# Designing a minibinder against 4-hydroxybenzoyl-CoA thioesterase

The target is a 4-hydroxybenzoyl-CoA thioesterase from Alphaproteobacteria.

Target sequence: MFKNTIKIPVEWGHCDPARIVFYPNYFSWFDQATRHLFDKAGLSYDIMHNEYKTLGFPLVDAQAEFISPTLFGDEIEVTSHISKWWRKTIEVSHEITNDGKTAVKGKEIRVWAVTDPDNPRKLKTKLIPEEFKLKFEKINTTV

Starting binder, 86 residues: GSRVLLLFTFFNGRLTIRARKLTDDEDRRPKSKKPVPPPPSLLAFRRFLIPAMLGFLFDGNDDDVSISAYRERDGDKRTLVVIVSS

Predicted starting complex, target first:
């Protein structure tokens, strides 16, 4: 299964006064980890924009289950993979570990979208191009 | 406008937080429940997750959005429901 891991040092600005990470920061880290997962696959946002003419995979659903807190001074790992492919959407799954123990589980649903030609401030969802999915699936089976 | 649903669910001793972009035709209004104050931590969600789903960034001001919150209960499962509209 193709996956990527990023390491994040927990800094003072991520935390509440009790030195515990503020929950919303985990969602920012999931988004960052998703970008790195696509970068590792060779399918960066630049490639999505320039070669596939898409705005990328805008976020439409995100969730996190908080199992144990993480603290200022910890170095956490965010491990990510695409867990589901649908026609227009993907699910990206994340696991945050701290000293090898699971602290947070996350999931994101993201949709393939372009700018609406009738309203450039509005997104229009489209099918994920088969070529894009096949490139990712080929990498996923060889790793 | 655009709307984001935030769910803070407490069940089996664990917290789950979900944020979902509502489609234009979804009806998620509070039915006959009394509103509650939004949680203080909501401000932190305004810096990334809410703008990422609504397509804009907050600077800490609430002038462009409305926020409502209410509680739901299903047995031992308790949920704080927050709706952010722009």
């Amino acid at each position: 299964m193709f996956k990527n891991t990023i390491k994040i040092p927990v800094e003072w600005g991520h935390c509440d006064p009790a030195r515990i990470v503020f929950y919303p920061n985990y969602f920012s880290w999931f988004d960052q980890a998703t970008r790195h997962l696509f970068d590792k696959a060779g399918l960066s946002y630049d490639i999505m924009h320039n070669e596939y003419k898409t705005l990328g995979f805008p976020l439409v659903d995100a969730q996190a289950e908080f199992i144990s807190p993480t603290l200022f001074g910890d170095e956490i790992e965010v491990t990510s993979h695409i867990s589901k492919w649908w026609r227009k959407t993907i699910e990206v799954s994340h696991e945050i570990t701290n000293d090898g123990k699971t602290a947070v589980k996350g999931k994101e649903i993201r949709v393939w979208a372009v700018t609406d030609p009738d309203n450039p401030r509005k997104l229009k969802t489209k099918l994920i191009p088969e070529e894009f999915k096949l490139k990712f699936e080929k990498i996923n089976t060889t790793v | 406008g655009s709307r984001v649903l935030l769910l803070f669910t407490f069940f089996n001793g664990r917290l789950t937080i979900r944020a979902r972009k509502l489609t234009d035709d979804e009806d998620r209004r509070p039915k006959s429940k009394k509103p509650v104050p939004p949680p203080p931590s909501l401000l932190a969600f305004r810096r990334f997750l809410i703008p990422a789903m609504l397509g804009f960034l907050f600077d800490g001001n609430d002038d462009d959005v409305s926020i409502s919150a209410y509680r739901e209960r299903d047995g031992d499962k308790r949920t704080l429901v927050v709706i952010v509209s722009s």

The site combines an exposed strand of the target, Leu59 to Phe66, with a neighbouring helical surface that includes Tyr23, Pro24 and Phe27. The binder's second strand pairs with that strand through backbone hydrogen bonds, while its first helix lies against the helical surface.

All structures and binding changes here come from computation, not measurement. Each design is built on the best one so far, called the reference, and compared with it. Substitutions are always in the binder.

## 1. Ala44→Val

The binder's helical Ala44 rests against target Pro24. Is the Ala44→Val variant a weaker or stronger partner for the target?

Result: Much weaker, the prediction suggests. The model cannot place the binder reliably. Valine's branched side chain may crowd the proline ring, and it is also less suited to a helix than alanine.

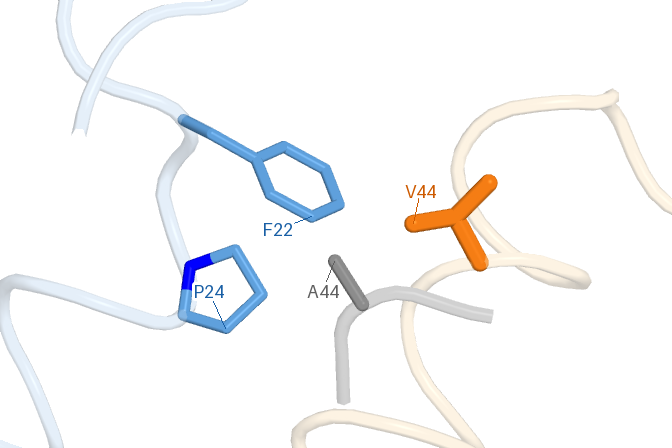
Ala44→Val beside target Phe22 and Pro24, with the old side chain in gray, the new one in orange and target residues in blue. These views use one predicted model apiece and draw its polar contacts as dashes; the discussion ignores those that don't recur across predictions.

## 2. Ile17→Ala, Arg20→Leu, Lys21→Met and Phe45→Asn

On the binder's pairing strand, Ile17 touches target Tyr23, Phe27 and Phe66, Arg20 meets Asp61, and Lys21 makes a backbone hydrogen bond with Val60. The binder's helical Phe45 covers target Pro24 and Phe27. How would binding shift with these four substitutions?

Result: It would likely weaken sharply, by the model's estimate. No dependable complex emerges. Stripping hydrophobic surface from both sides of target Phe27 is a plausible cause, though the four effects cannot be separated.

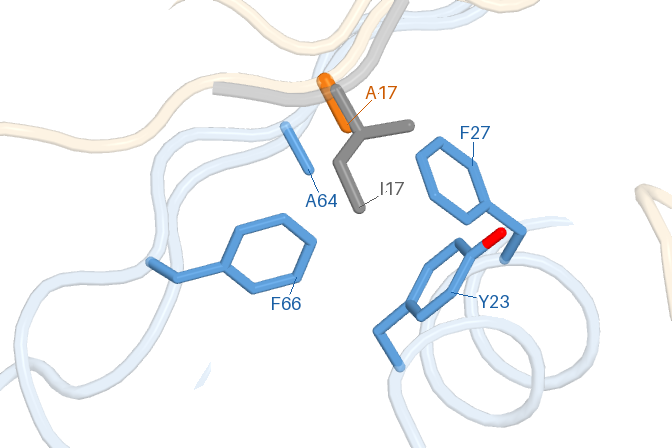
Ile17→Ala with target Tyr23, Phe27, Ala64 and Phe66.

## 3. Arg20→Thr and Phe45→Ile

The binder's Arg20 lies against target Asp61, and its Phe45 against target Pro24 and Phe27. How should this variant rank in binding the target?

Result: Far below the reference in predicted binding, with no trustworthy arrangement of the two chains. Threonine removes a positive charge near an acid, and isoleucine replaces a flat ring with a branched group. Either could be responsible.

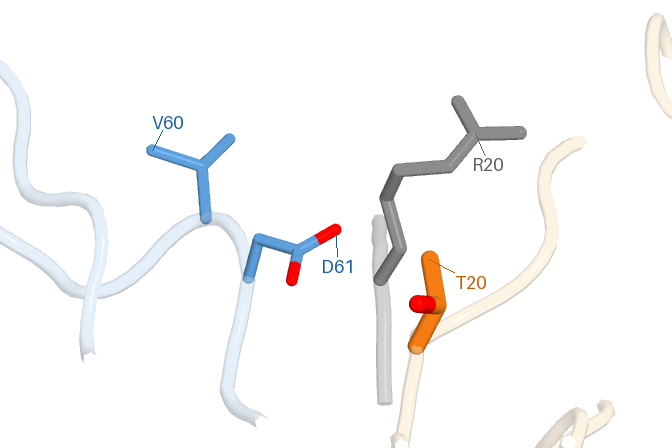
Arg20→Thr near target Val60 and Asp61.

## 4. Ile17→Trp, Arg18→Asn, Ala19→Tyr and Ala44→Ile

The binder's Ile17 sits among the target's aromatic rings, Arg18 forms a salt bridge with target Asp61, and Ala19 shares a backbone hydrogen bond with target Ala62. Its Ala44 touches target Pro24. Do these substitutions weaken the interaction?

Result: Yes, they are predicted to weaken it greatly. The binder's position becomes uncertain. Three larger side chains may overfill the interface just as a salt bridge is removed, but none can be singled out.

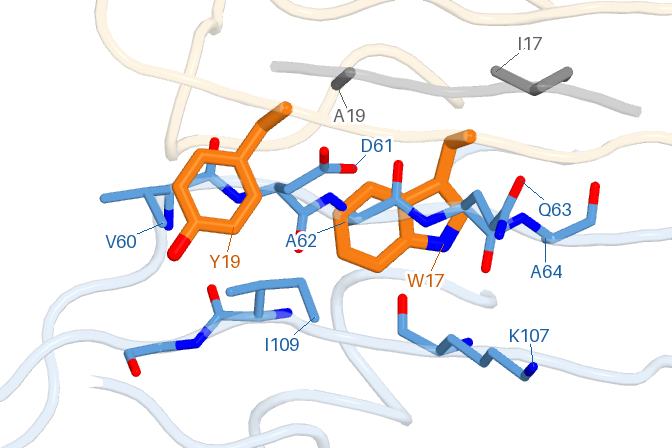
Ile17→Trp and Ala19→Tyr laid onto the earlier pose, with target residues including Val60 to Ala64.

## 5. Arg20→Ser

The binder's Arg20, next to target Asp61, now changes alone. Does Arg20→Ser compromise recognition of the target?

Result: Yes, predicted recognition is severely compromised, and no convincing binding mode remains. Arginine's length and positive charge probably suit the acidic Asp61. The leucine and threonine tried earlier also lack that combination.

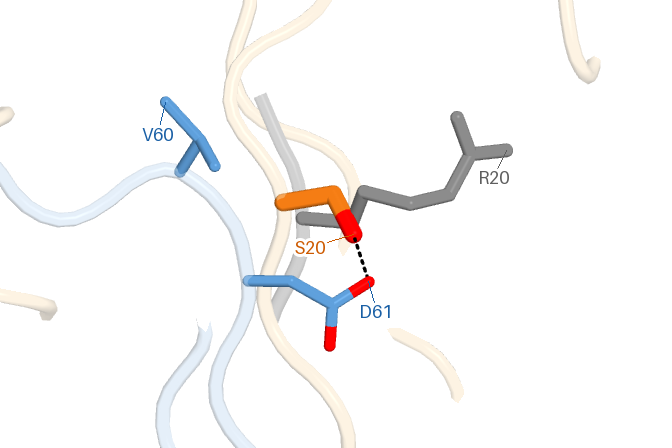
Arg20→Ser beside target Val60 and Asp61.

## 6. Ser41→Thr, Ala52→Lys, Met53→Phe and Arg73→Glu

In the binder's helix, Ser41 only grazes target Pro24, and Ala52 makes no lasting contact. Met53, in the following loop, touches target Leu59, Val60 and Asp61, while Arg73, on the third strand, has no regular partner. Is this variant a weaker or stronger partner for the target?

Result: Stronger, according to the prediction, and it becomes the reference. The binder's Thr41 reaches target Phe22. Lys52 forms a salt bridge with target Asp31 and a backbone hydrogen bond with Leu59. Phe53 keeps methionine's partners, and Glu73 stays out of contact.

Nearby, the binder's Leu54 settles against target Pro58 and Val60 and hydrogen-bonds to the Leu59 backbone, while Phe48 loses its contacts with target Phe27, Ser28 and Asp31. Better anchoring around the loop may explain the gain, but the credit belongs to the set.

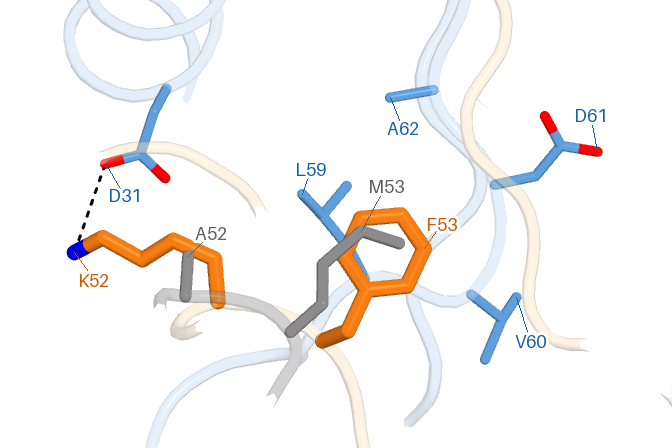
Met53→Phe and Ala52→Lys with target Asp31 and Leu59 to Ala62.

## 7. Ile17→Tyr

The binder's Ile17 nestles among target Tyr23, Phe27 and Phe66, and its backbone bonds to Ala64. How would binding shift if the binder took on Ile17→Tyr?

Result: It would likely weaken drastically, the calculation indicates, and no reliable complex is found. An aromatic patch need not welcome another ring. Together with the alanine and tryptophan designs, this suggests a space suited to a medium-sized aliphatic side chain.

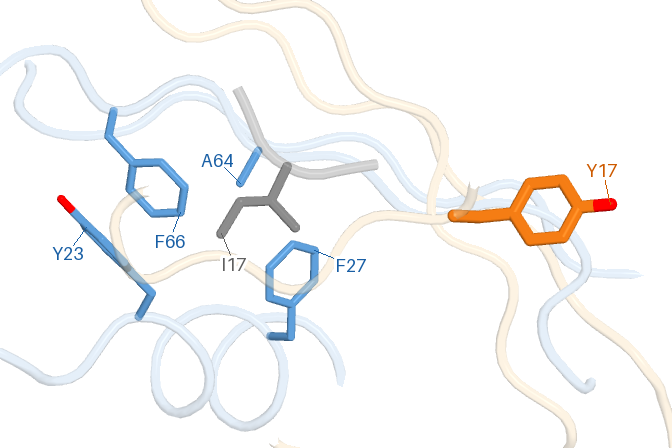
Ile17→Tyr laid onto the earlier pose, with target Tyr23, Phe27, Ala64 and Phe66.

## 8. Phe53→Val

The binder's Phe53 spans target Leu59, Val60 and Asp61. How should the Phe53→Val variant rank in binding the target?

Result: Below the reference in predicted binding. Val53 reaches only target Leu59, and the binder shifts. Its Thr16 and Phe45 pick up target Gln63 and Tyr23, respectively, but Leu15 leaves Tyr23, and Lys21 loses its backbone bond to Val60. Valine seems too short to support this end of the strand pairing.

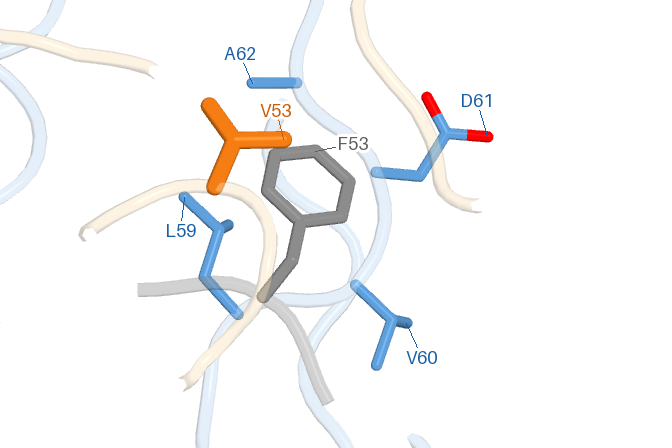
Phe53→Val against target Leu59 to Ala62.

## 9. Leu15→Pro and Thr41→Val

The binder's Leu15 touches target Tyr23 and Phe66 and makes a backbone hydrogen bond with the latter. Its Thr41 meets target Phe22. Does this pair of substitutions weaken the interaction?

Result: Yes, the modelled interaction is far weaker, with no well-defined placement. Proline lacks a backbone NH and distorts strands, so it is the likelier cause, although valine is not tested alone.

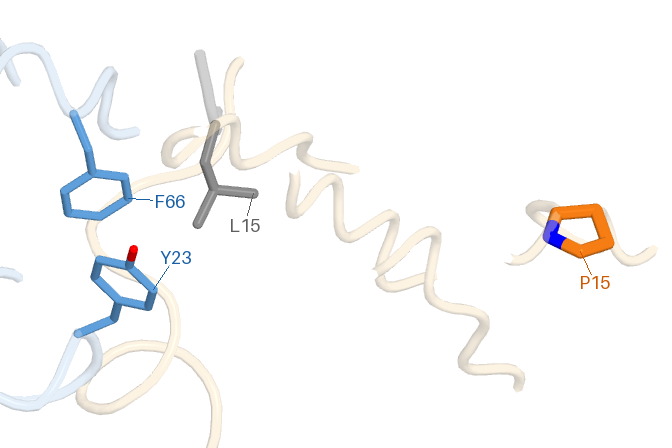
Leu15→Pro laid onto the earlier pose, with target Tyr23 and Phe66.

## 10. Arg18→Tyr

The binder's Arg18 makes a salt bridge with target Asp61 and leans on Gln63. Does Arg18→Tyr compromise recognition of the target?

Result: Yes, recognition is expected to suffer heavily. The model no longer settles on a bound arrangement. Tyrosine, like the asparagine tried earlier, cannot form the salt bridge, which suggests that this polar face of the target's strand needs a positive partner.

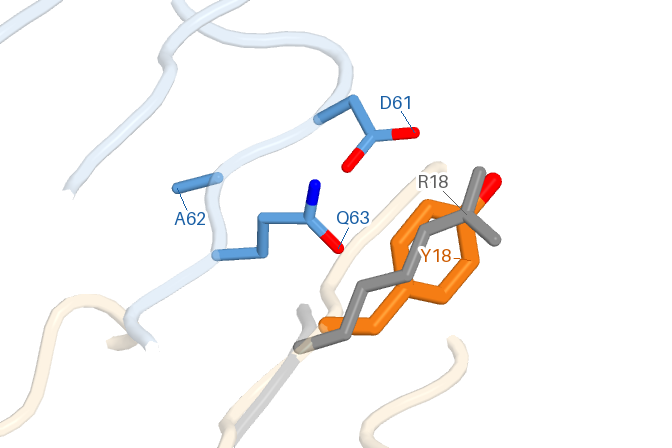
Arg18→Tyr laid onto the earlier pose, with target Asp61, Ala62 and Gln63.

## 11. Ala19→Leu and Phe45→Leu

The binder's Ala19 bonds through its backbone to target Ala62, and its Phe45 covers target Pro24 and Phe27. Is the double-leucine variant a weaker or stronger partner?

Result: Much weaker, it appears from the model. Leu19 keeps the backbone bond and adds contact with target Phe27, while Leu45 moves to target Phe22 and Tyr23. The binder shifts and gains some contacts, but its Leu15, Lys21 and Ala44 part from target Tyr23, Val60 and Pro24, respectively. The new packing probably comes at the expense of the overall fit.

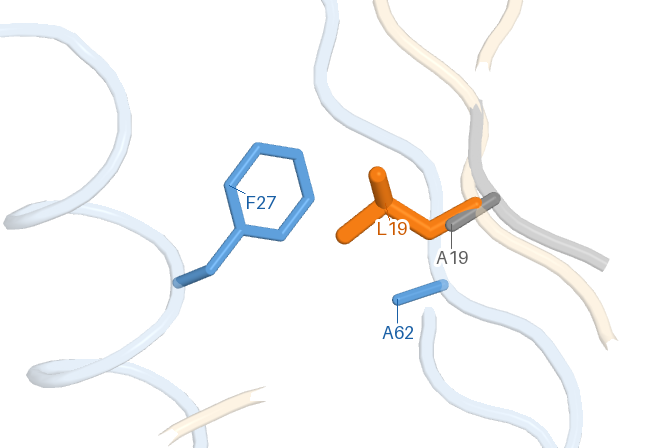
Ala19→Leu beside target Phe27 and Ala62.

## 12. Leu54→Met

In the binder's loop, Leu54 touches target Pro58, Val60, Val111 and Leu123, with a backbone hydrogen bond to Leu59. How would binding shift if the binder took on Leu54→Met?

Result: It would probably strengthen, by the model's reckoning, so this design becomes the reference. Met54 gives up target Val60 but reaches Ala113 and Lys124, keeping its other partners and the backbone bond. The binder's Phe48 also meets target Pro24 and Ser28, while Lys52 loses its packing against Leu59. Methionine's longer, flexible chain likely extends further into this largely hydrophobic patch.

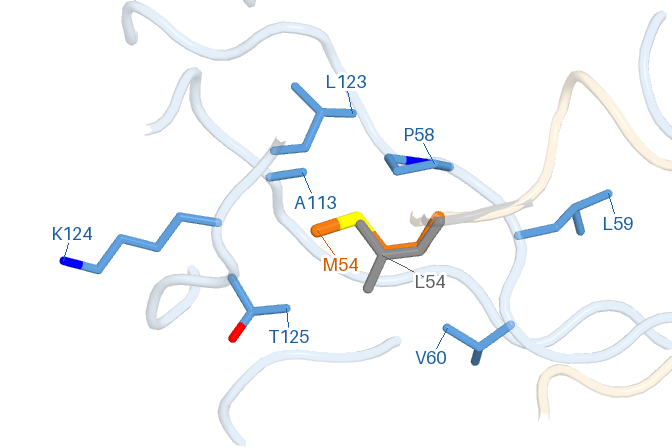
Leu54→Met among target residues including Pro58, Ala113, Leu123 and Lys124.

## 13. Arg20→His, Thr41→Val, Leu49→Met and Phe53→His

The binder's Arg20 meets target Asp61, its Thr41 touches Phe22 and Pro24, its Leu49 touches Phe27, and its Phe53 spans Leu59 to Asp61. How should this variant rank in binding the target?

Result: Far below the reference, as computed, with no credible docking. Losing Arg20 was damaging on its own before and could suffice here. A more polar ring at position 53 may add to the cost.

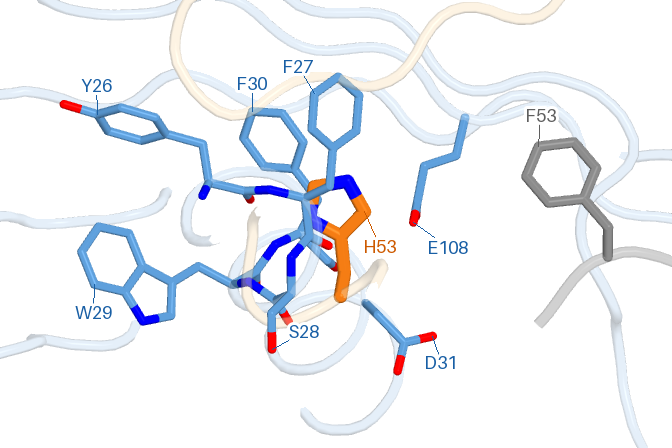
Phe53→His laid onto the earlier pose, with target Tyr26 to Asp31 and Glu108.

## 14. Arg71→Glu

Arg71, on the binder's third strand, has no persistent contact with the target. Does Arg71→Glu weaken the interaction?

Result: No, the predicted interaction is essentially unaffected, and the substitution is not kept. Glu71 also stays clear of the target, which probably explains why the charge reversal is tolerated. The binder's Phe48 lets go of target Pro24 and Ser28 at no apparent cost.

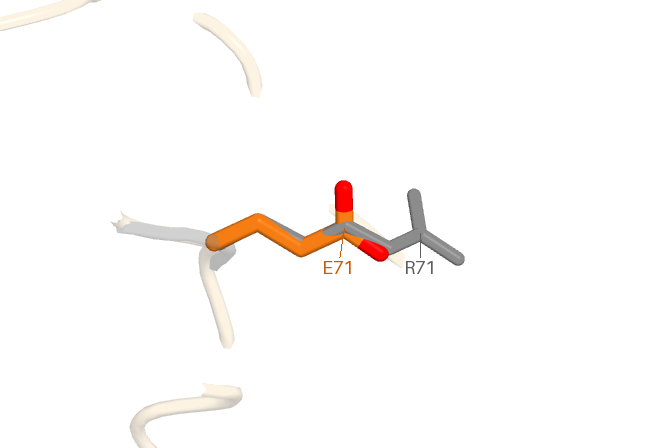
Arg71→Glu, with no target residue close enough to be drawn.

## 15. Thr9→Ser, Ala19→Phe, Ala44→Lys and Met54→Leu

Thr9, on the binder's first strand, has no regular target partner. The binder's Ala19 bonds to the target's Ala62 backbone, its Ala44 touches Phe22 and Pro24, and its Met54 fills the patch around Val111. Do these substitutions compromise recognition?

Result: Yes, modelled recognition falls steeply. Phe19 gains target Phe27 and Leu59, but Ser9, Lys44 and Leu54 make no lasting contact, and the binder's Phe45 loses target Phe27. Leucine engaged the target from position 54 earlier, so bulk at 19 or 44 may be prying the surfaces apart.

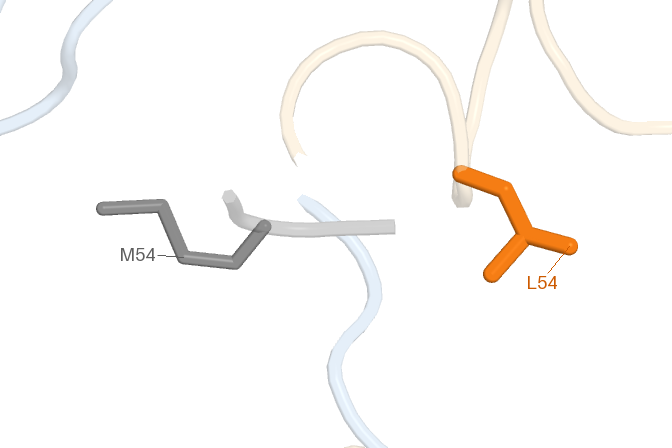
Met54→Leu with the old binder laid onto the new pose and no target residue close enough to be drawn.

## 16. Ile50→Leu and Phe58→Gln

The binder's helical Ile50 has no consistent target contact, and its loop residue Phe58 only brushes target Arg121. Is this variant a weaker or stronger partner?

Result: Stronger, the model suggests, and it becomes the reference. Neither new side chain holds on to the target. The binder's Lys52 regains its packing against target Leu59, while Phe48 leaves Pro24 and Ser28. These contacts do not clearly explain the gain.

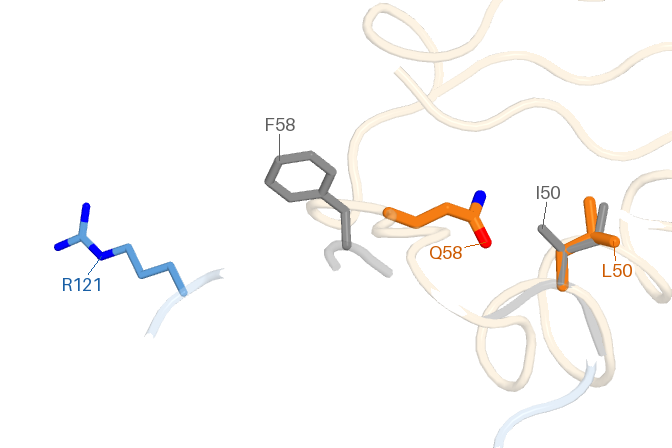
Phe58→Gln and Ile50→Leu, with target Arg121.

## 17. Phe53→Leu

The binder's Phe53 still lies across target Leu59, Val60 and Asp61. How would binding shift if the binder took on Phe53→Leu?

Result: It would likely weaken, according to the model. Leu53 keeps target Leu59 and Val60 but misses Asp61. The binder's Phe45 and Met54 gain target Tyr23 and Val60, respectively, yet the backbone bonds from Lys21 to target Val60 and from Lys52 to target Leu59 disappear. As with valine, a shorter reach seems to loosen the neighbouring backbone pairing.

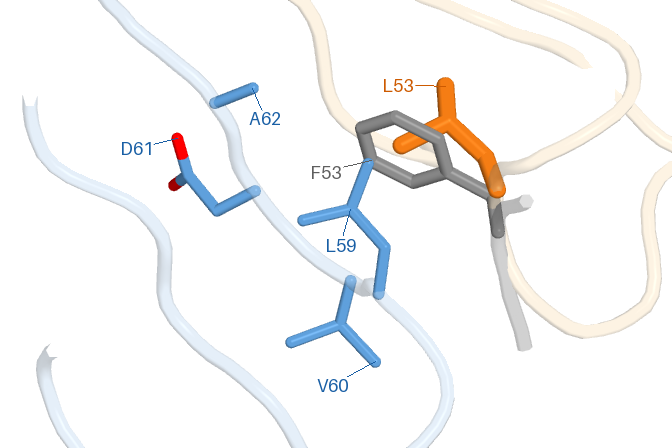
Phe53→Leu against target Leu59 to Ala62.

## 18. Ala44→Ser and Phe48→Asp

The binder's Ala44 touches target Phe22 and Pro24, while its Phe48 just skims target Ser28. How should this variant rank in binding the target?

Result: Far below the reference in predicted binding, and the binder cannot be positioned with confidence. Serine puts a hydroxyl against nonpolar rings, and aspartate may be repelled by target Asp31. Either could also destabilize the helix.

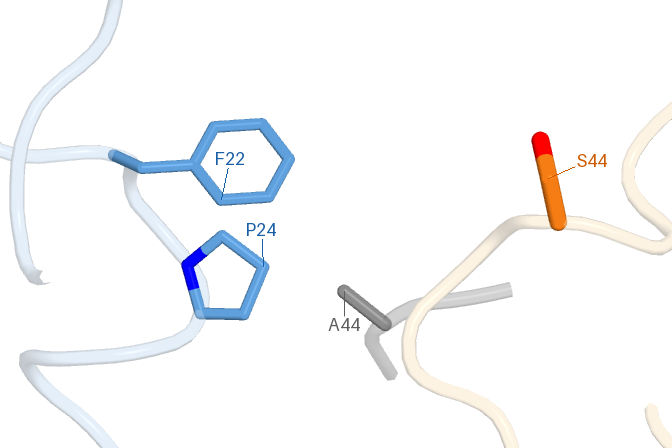
Ala44→Ser laid onto the earlier pose, with target Phe22 and Pro24.

## The final design

Design 16 is the best overall. It carries Ser41→Thr, Ile50→Leu, Ala52→Lys, Met53→Phe, Leu54→Met, Phe58→Gln and Arg73→Glu. Its predicted binding is far better than the starting binder's, and its interface is modelled with confidence.

Final sequence: GSRVLLLFTFFNGRLTIRARKLTDDEDRRPKSKKPVPPPPTLLAFRRFLLPKFMGFLQDGNDDDVSISAYREEDGDKRTLVVIVSS

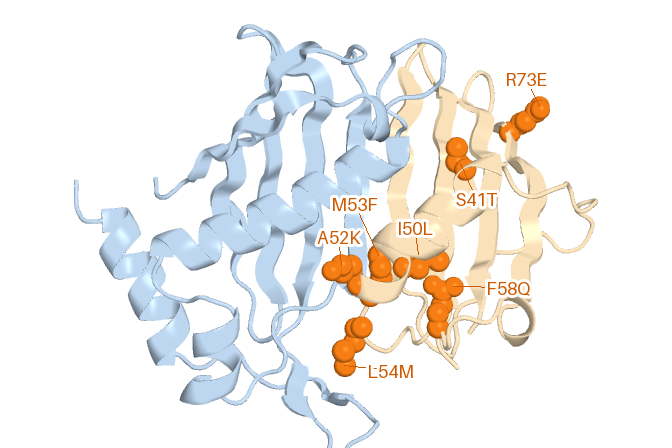
The final complex, with the target in pale blue, the binder in pale orange and side chains that differ from the start as orange spheres.

## What this target wants from a binder

The predictions favor an unbroken binder strand whose residues 15, 17, 19 and 21 hydrogen-bond to the backbone of target Phe66, Ala64, Ala62 and Val60. On one face, Leu15 and Ile17 supply medium-sized aliphatic groups for the target's aromatic patch. On the other, Arg18 and Arg20 meet target Asp61, and Arg14 pairs with target Glu65.

Along the binder's helix, they favor a small Ala44 against target Phe22 and Pro24, with hydrophobic Phe45 and Leu49 at target Phe27. Beyond these, the favored arrangement has a positive Lys52 at target Asp31, a broad Phe53 across target Leu59 to Asp61, and a flexible Met54 reaching toward target Val111, Ala113 and Leu123.

The predictions argue against tyrosine at binder position 17, losing the arginine at 18 or 20, branching at 44, and shorter side chains at 53. Proline at 15 and bulk at 19 also look unfavorable, though both are tested only alongside other substitutions.